Designing a minibinder against a HEPN domain protein

A phenylalanine juts from a helix at the centre of this site, between a patch of polar and basic side chains on one side and a glutamate on the other. The target is a HEPN domain-containing protein from Eubacteriales, possibly just one domain of it, and the binder is a 65-residue helical miniprotein.

Target sequence: MLNENRISLARYRLAAAKENYEVTELLLNESKYKDAVNRAYYCIFNSMRAVLALEAVDFKKHSAVISYFRQNYIKTGIFETENSNIIGSAFFIRNQSDYEDFFVVSKEDAAIQCTNAKRFHTAVETFLHKYLVT

Starting binder: VLEIFYSILNKILDVIDAVDNGGDDDDEDYNKLLDFLEEQKKAGVLPASKIDQMKSFVRYMKEKQ

Here is the predicted structure of the unmutated complex.
Amino acid sequence: MLNENRISLARYRLAAAKENYEVTELLLNESKYKDAVNRAYYCIFNSMRAVLALEAVDFKKHSAVISYFRQNYIKTGIFETENSNIIGSAFFIRNQSDYEDFFVVSKEDAAIQCTNAKRFHTAVETFLHKYLVT
Amino acid sequence: VLEIFYSILNKILDVIDAVDNGGDDDDEDYNKLLDFLEEQKKAGVLPASKIDQMKSFVRYMKEKQ
Repeated sequence: MLNENRISLARYRLAAAKENYEVTELLLNESKYKDAVNRAYYCIFNSMRAVLALEAVDFKKHSAVISYFRQNYIKTGIFETENSNIIGSAFFIRNQSDYEDFFVVSKEDAAIQCTNAKRFHTAVETFLHKYLVT
Repeated sequence: VLEIFYSILNKILDVIDAVDNGGDDDDEDYNKLLDFLEEQKKAGVLPASKIDQMKSFVRYMKEKQ
């Protein structure tokens, strides 16, 4: 069932997500909005992967990770539906920021993404708590 | 405006989810989604530039298939 390897991986990914959030705050404070939204996305992405570590599930494509999490952890009611908005907007703005040469990330966009990343990471941390302390 | 943005974005993600699960008509699904976005643009539900960004996102996701 659950083993120490899955728990260790979940803990590692959750810590990596927290580190990405801390970098997001630094970048936001330095007016590096494009970089901030990228790090906010990786906070959210690694938080999802921390949950998936418990099932030993991983996917090569980012969209597959997002799809699996939405279907199995949001549409099932484990996480609130607002978390789909958080995931979707982070994925959208990160891809537009990387794909469109002239896409501009505002301070307001970056601040929203920073708040959303913390919110999502906290929700995942709360969900994982009982698994990670045992 | 934000609620409409999220609603449309979740519809885009639902289509991507369906395509990733092995739909037979991947091109048709993406084309229907682009048509839907054009209809939203004509209806004025969001700024035209925001809809164009969403169409760009859909095309990017189609290309990465």

The binder's first helix runs along the target's polar patch, while its third covers that phenylalanine, Phe92. Every structure and outcome here is a computer prediction, not a measurement. Each variant makes one substitution in the current lead, initially the starting binder, and is carried forward only if it improves on it.

Q: Does changing the binder's tyrosine 6 to threonine affect binding?

A: It seems to: predicted binding weakens sharply. This first-helix position still touches the target's Asn85, but the binder's Leu9 loses target Ser89, and its Asp20 loses a salt bridge to target Lys61. The smaller side chain may let the helix shift.

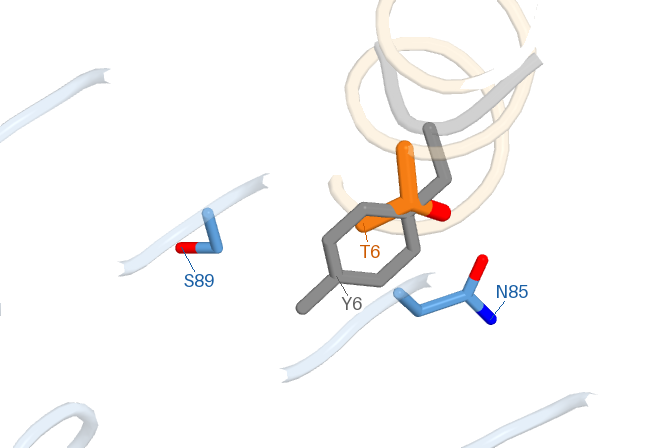
Tyrosine 6 to threonine near target Asn85 and Ser89, with the old side chain gray, the new one orange and target residues blue. Dashes in these pictures mark polar contacts in a single prediction; only those that persist from model to model count as bonds in the text.

Q: Does phenylalanine 57 to leucine gain or lose affinity?

A: It loses predicted affinity. Leucine keeps this third-helix position against the target's Phe91, Phe92 and Asn95, but its backbone hydrogen bond to Gln96 disappears and nearby contacts rearrange. It probably fits these aromatic neighbours less well than a flat ring does.

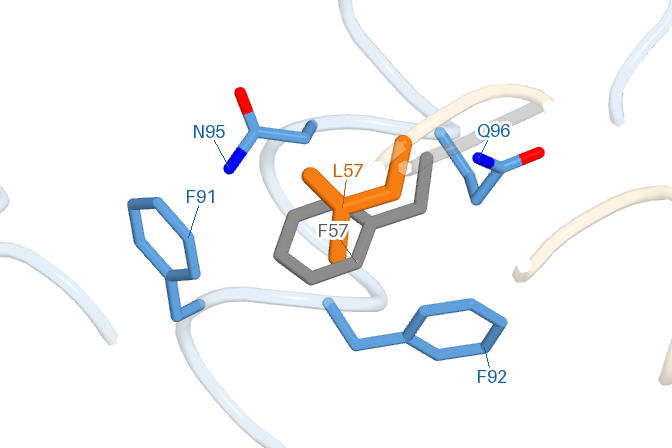
Phenylalanine 57 to leucine, with target Phe91, Phe92, Asn95 and Gln96.

Q: What would happen if methionine 54 were changed to tyrosine?

A: Binding would probably weaken a great deal. Either side chain reaches from the third helix to the target's Phe92, but with tyrosine the binder's Phe5 loses touch with that ring. The added bulk may crowd the cluster.

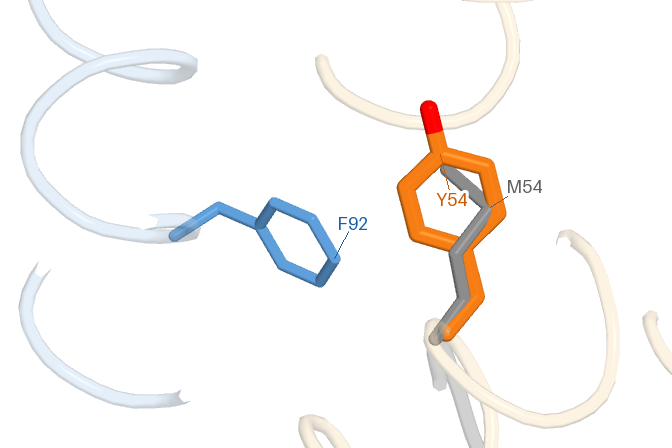
Methionine 54 to tyrosine, beside target Phe92.

Q: Does phenylalanine 57 to tryptophan alter binding?

A: Apparently so: modelled binding weakens. Tryptophan keeps the same packing partners but not the backbone bond to target Gln96. The binder's Leu9 and Tyr60 also lose target Gly88 and Asn95, respectively, suggesting that the larger ring displaces its neighbours.

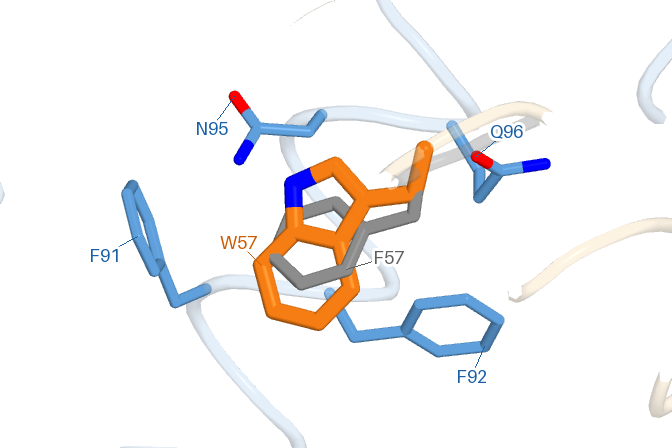
Phenylalanine 57 to tryptophan, among target Phe91, Phe92, Asn95 and Gln96.

Q: Is affinity gained or lost with aspartate 17 to glutamine?

A: Neither; predicted affinity is about the same. On the first helix, glutamine gives up a salt bridge to the target's Arg70 and a hydrogen bond to Ser67, while still bonding to Gln71. The binder's Asn10 picks up Arg70, which may compensate.

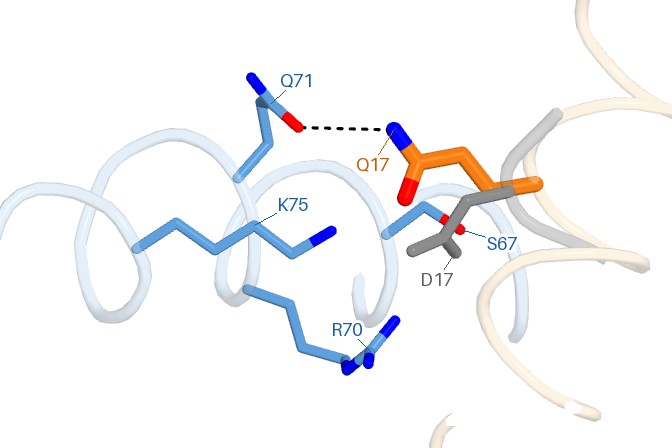
Aspartate 17 to glutamine, with target Ser67, Arg70, Gln71 and Lys75.

Q: Suppose we change phenylalanine 57 to methionine: what happens?

A: Binding would likely be much weaker. Methionine reaches the same packing partners, but the backbone bond to target Gln96 goes, and the binder's Leu9 leaves target Gly88 and Ser89. A flexible chain seems a poor replacement for phenylalanine's shape.

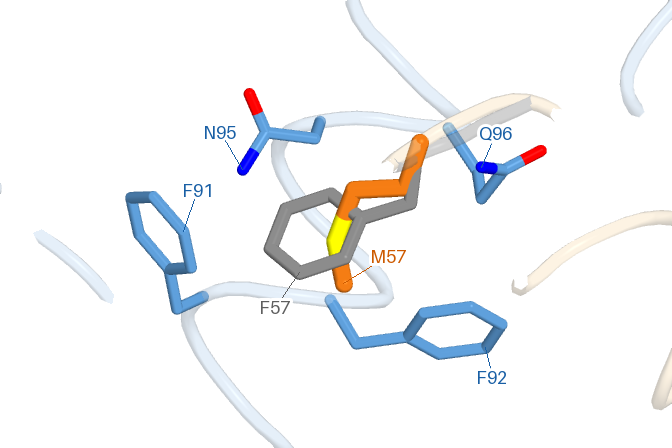
Phenylalanine 57 to methionine, facing target Phe91, Phe92, Asn95 and Gln96.

Q: Does aspartate 14 to tyrosine make a difference?

A: It seems to: predicted binding falls steeply. The first-helix aspartate forms salt bridges with the target's Arg70 and Lys75, which a neutral ring cannot do. The variant has no reliable placement on the target, so its contacts are unknown.

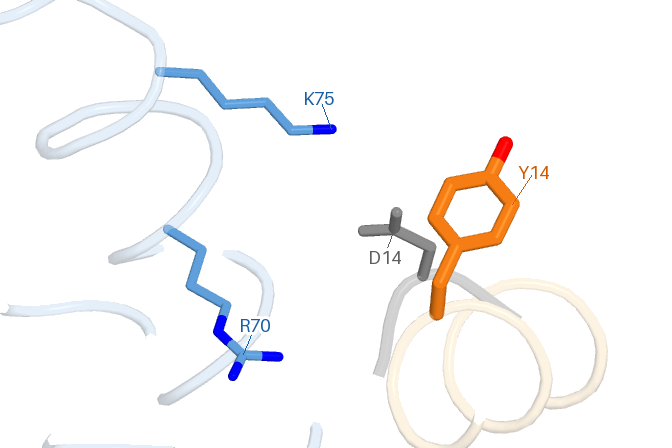
Aspartate 14 to tyrosine, near target Arg70 and Lys75.

Q: Does glutamine 65 to aspartate raise or lower affinity?

A: Neither; computed affinity holds roughly steady. The binder's final residue goes from grazing the target's Lys61 to forming a salt bridge with it. An ion pair on a loose chain end may be worth little.

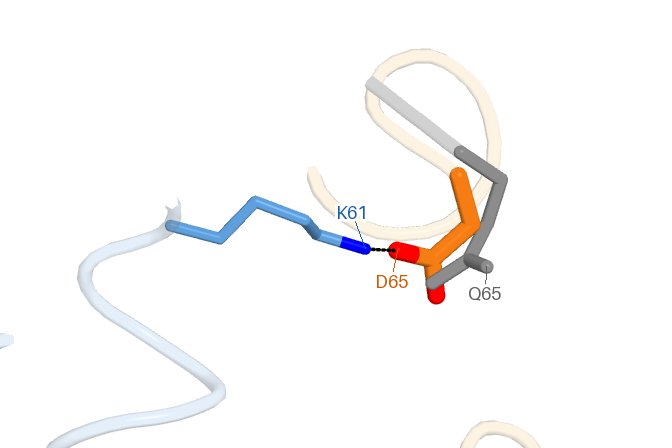
Glutamine 65 to aspartate, beside target Lys61.

Q: What would tyrosine 6 to serine do?

A: It would probably weaken binding, though less than threonine does. Contact with the target's Asn85 survives and nothing else is lost, so the contacts don't explain the drop. Both small replacements suggest that tyrosine's broad surface is useful.

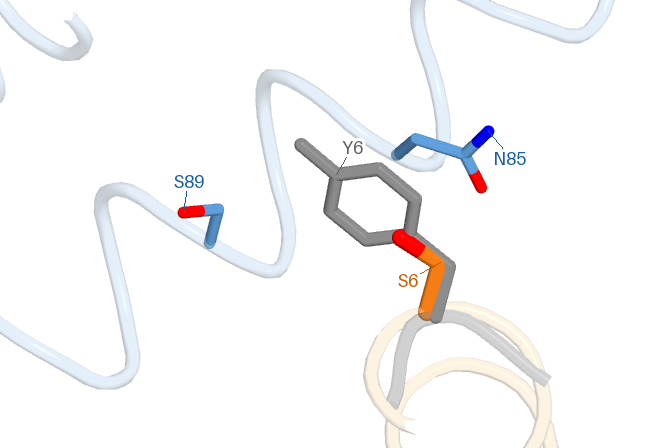
Tyrosine 6 to serine, with target Asn85 and Ser89.

Q: Does tyrosine 60 to arginine affect binding?

A: It seems to: predicted binding improves greatly, and this variant becomes the current lead. Like tyrosine, arginine lies against the target's Asn95 and Tyr99, but it adds hydrogen bonds to Asn95 and Gln96 and a salt bridge to Glu100. Gln53, also on the binder's third helix, gains a bond to Gln96. Arginine probably suits this spot because its long stem preserves the packing while its charged tip reaches polar partners.

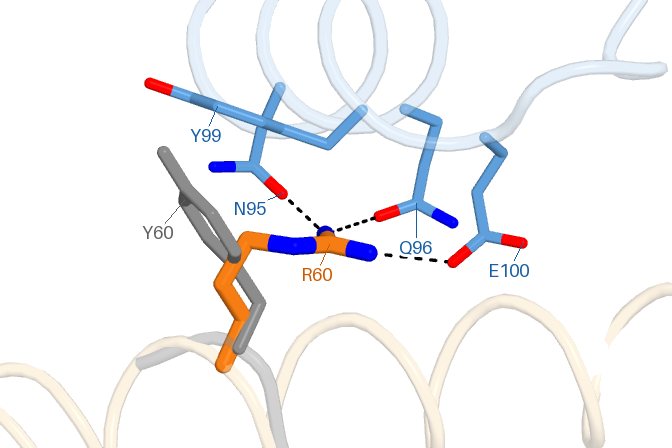
Tyrosine 60 to arginine, among target Asn95, Gln96, Tyr99 and Glu100.

Q: Does aspartate 20 to asparagine gain or lose affinity?

A: It gains predicted affinity, and the new lead carries both Arg60 and Asn20. In the previous lead, this first-helix aspartate hydrogen bonds to the target's Ser63 and Ser67. Asparagine keeps those bonds, adds others to Lys61 and the Ser63 backbone, and nestles against Ser67. An amide can both donate and accept hydrogen bonds, which plausibly explains the better fit.

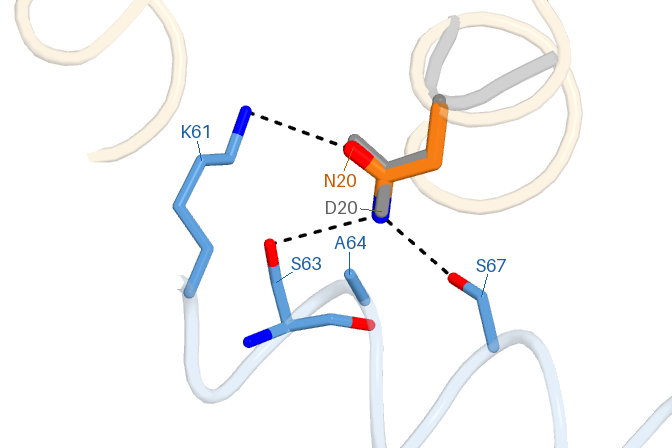
Aspartate 20 to asparagine, with target Lys61, Ser63, Ala64 and Ser67.

Q: What if methionine 61 becomes glutamine?

A: Binding would probably change very little. Both side chains reach from the third helix to rest on the target's Phe91, so similar length may be enough here. Methionine stays.

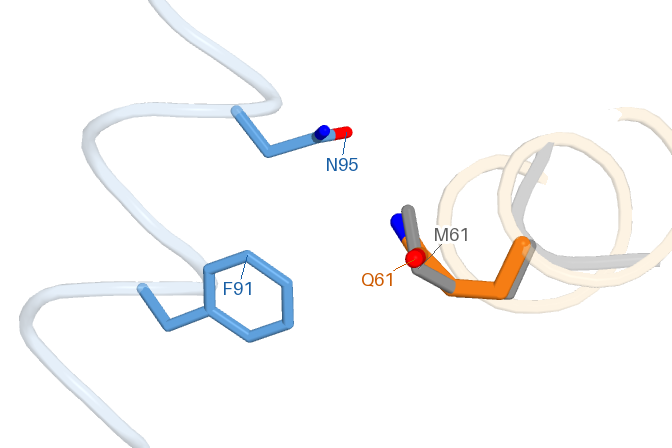
Methionine 61 to glutamine, near target Phe91 and Asn95.

Q: Does aspartate 17 to arginine change binding?

A: Apparently so: predicted binding is far weaker, with no dependable bound arrangement. In the current lead, Asp17 pairs with the target's Arg70 and Lys75 and bonds to Ser67. Neutral glutamine is tolerated here, but a long, positive side chain is probably repelled.

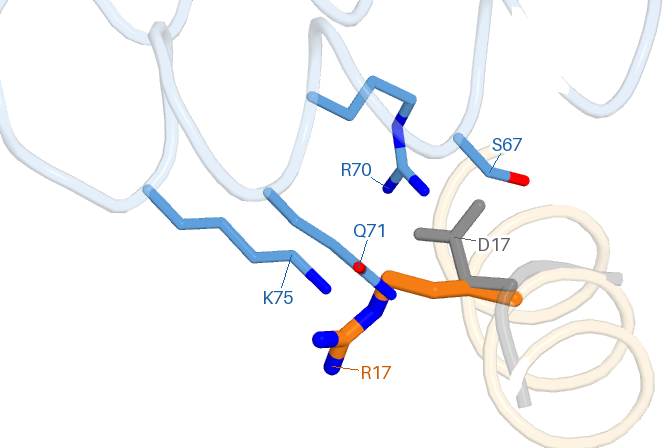
Aspartate 17 to arginine, laid onto the earlier design's pose, with target Ser67, Arg70, Gln71 and Lys75.

Q: Is affinity higher or lower with aspartate 29 to glutamine?

A: Neither; expected affinity is essentially conserved. Neither residue makes lasting target contact from the second helix. The binder's Leu9 loses touch with target Phe92, at no apparent cost.

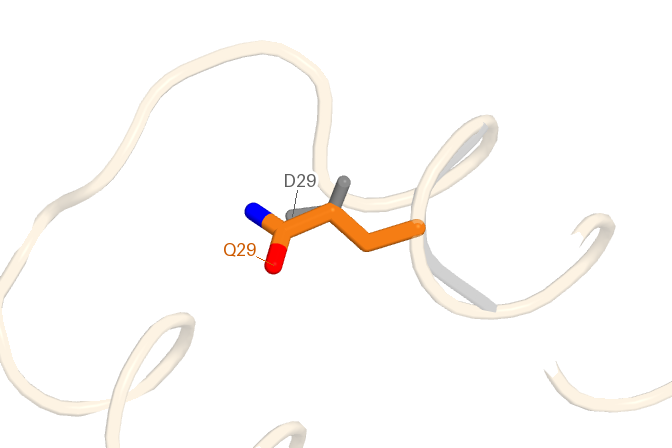
Aspartate 29 to glutamine, with no target residue close enough to draw.

Q: What would follow from methionine 54 to leucine?

A: Probably little change in binding. Leucine keeps the contact with the target's Phe92, and the binder's Ser56 gains a hydrogen bond to target Gln96. Given the tyrosine result, this position seems to prefer a medium-sized nonpolar side chain.

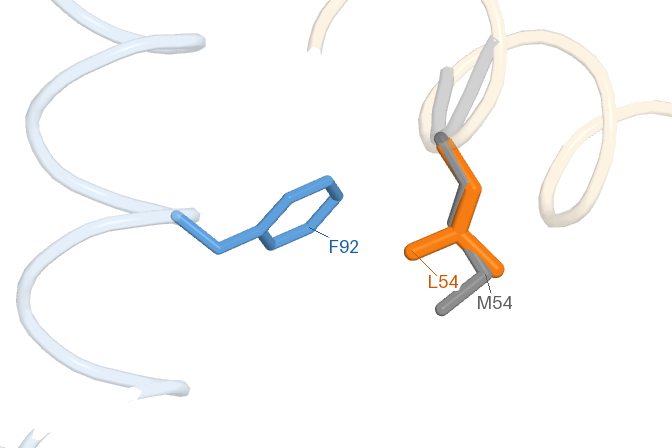
Methionine 54 to leucine, against target Phe92.

Q: Does aspartate 14 to phenylalanine affect binding?

A: It seems to: modelled binding weakens, though less than with tyrosine earlier. The ring only brushes the target's Arg70 and Lys75 where aspartate forms salt bridges, and the binder's Asp17 also loses Lys75. Both aromatic variants suggest that the negative charge matters.

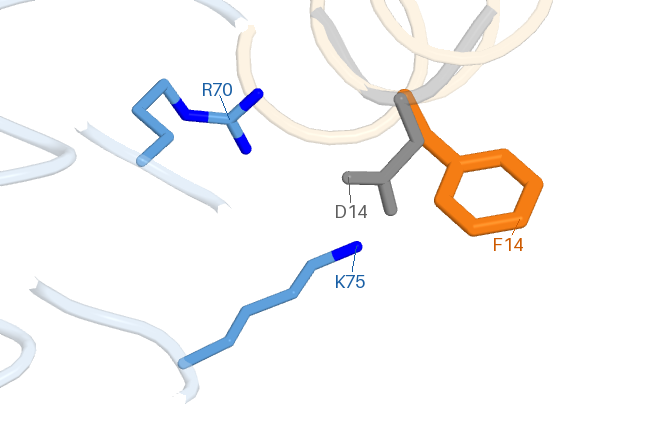
Aspartate 14 to phenylalanine, beside target Arg70 and Lys75.

Q: Does leucine 13 to serine gain or lose affinity?

A: It loses a great deal of predicted affinity, and no convincing complex emerges. Leucine, midway along the first helix, leans on the target's Arg70 and bonds to it through the backbone. Small, polar serine likely leaves a gap.

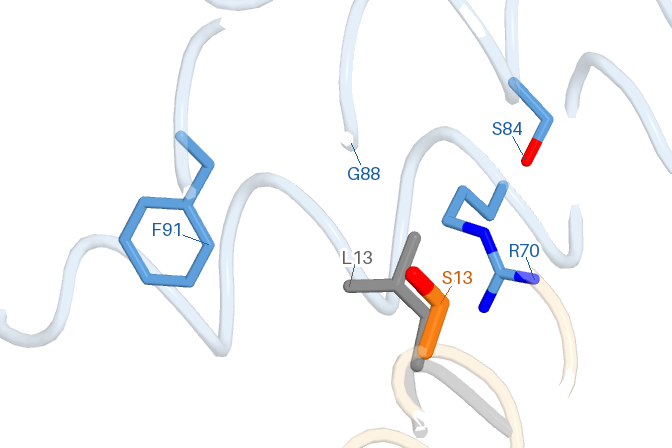
Leucine 13 to serine, laid onto the earlier design's pose, with target Arg70, Ser84, Gly88 and Phe91.

Q: Suppose phenylalanine 57 becomes proline: how would binding respond?

A: It would probably weaken severely. Proline no longer reaches the target's Phe91. The binder's Phe5 and Met54 both lose target Phe92, although its Ile12 moves in, and its Gln53 loses a bond to target Gln96. Besides removing the aromatic ring, proline may distort the helix.

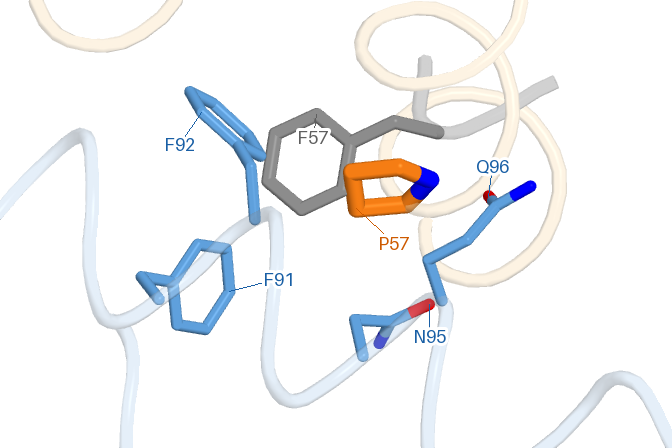
Phenylalanine 57 to proline, with target Phe91, Phe92, Asn95 and Gln96.

Q: Does tyrosine 30 to phenylalanine influence binding?

A: It doesn't appear to: the prediction barely moves. This second-helix position has no consistent target contact with or without its hydroxyl.

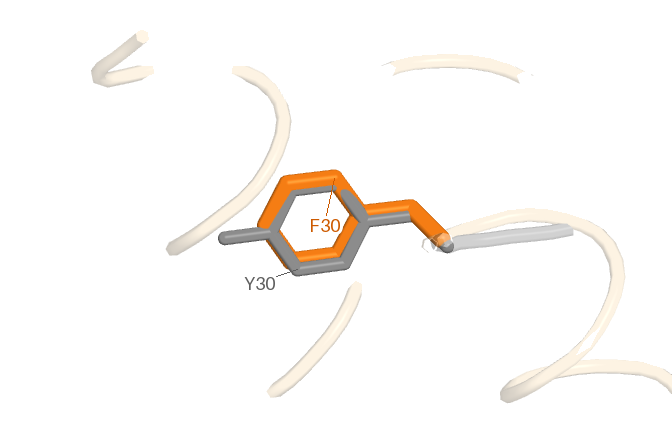
Tyrosine 30 to phenylalanine, with no target residue within drawing range.

The best design overall combines tyrosine 60 to arginine with aspartate 20 to asparagine. It is predicted to bind far better than the starting binder, with a confidently modelled interface.

Final binder: VLEIFYSILNKILDVIDAVNNGGDDDDEDYNKLLDFLEEQKKAGVLPASKIDQMKSFVRRMKEKQ

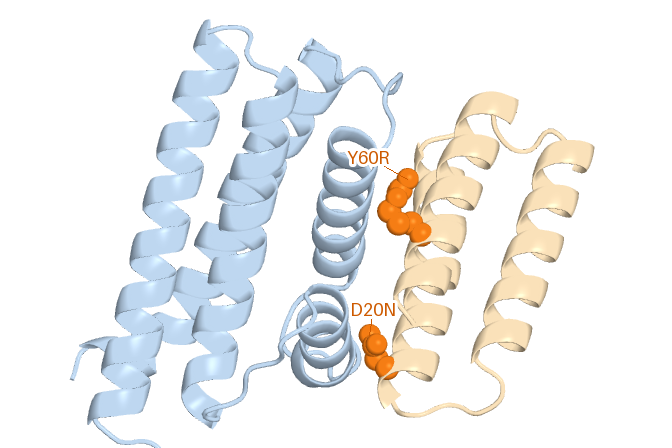
The final complex, with the target pale blue, the binder pale orange and side chains that differ from the start as orange spheres.

Around the target's Phe91 and Phe92, the predictions favor a closely fitted nonpolar cluster. That means phenylalanine at binder position 57, where every replacement tried does worse, and methionine or leucine at 54, alongside Phe5 and Leu9. Position 61 accepts methionine or glutamine. On the first helix, they favor the bulk of Tyr6 against target Asn85 and of Leu13 against target Arg70.

Among the polar contacts, the predictions favor aspartate at binder position 14 and aspartate or glutamine at 17, facing the target's basic patch. They also favor asparagine at 20 for the target's serines and Lys61, and arginine at 60 to reach target Asn95, Gln96 and Glu100. The choices to avoid are small polar residues at 6 or 13, aromatic rings at 14, arginine at 17 and tyrosine at 54. The substitutions tried on the second helix and at the chain's end offer no predicted gain.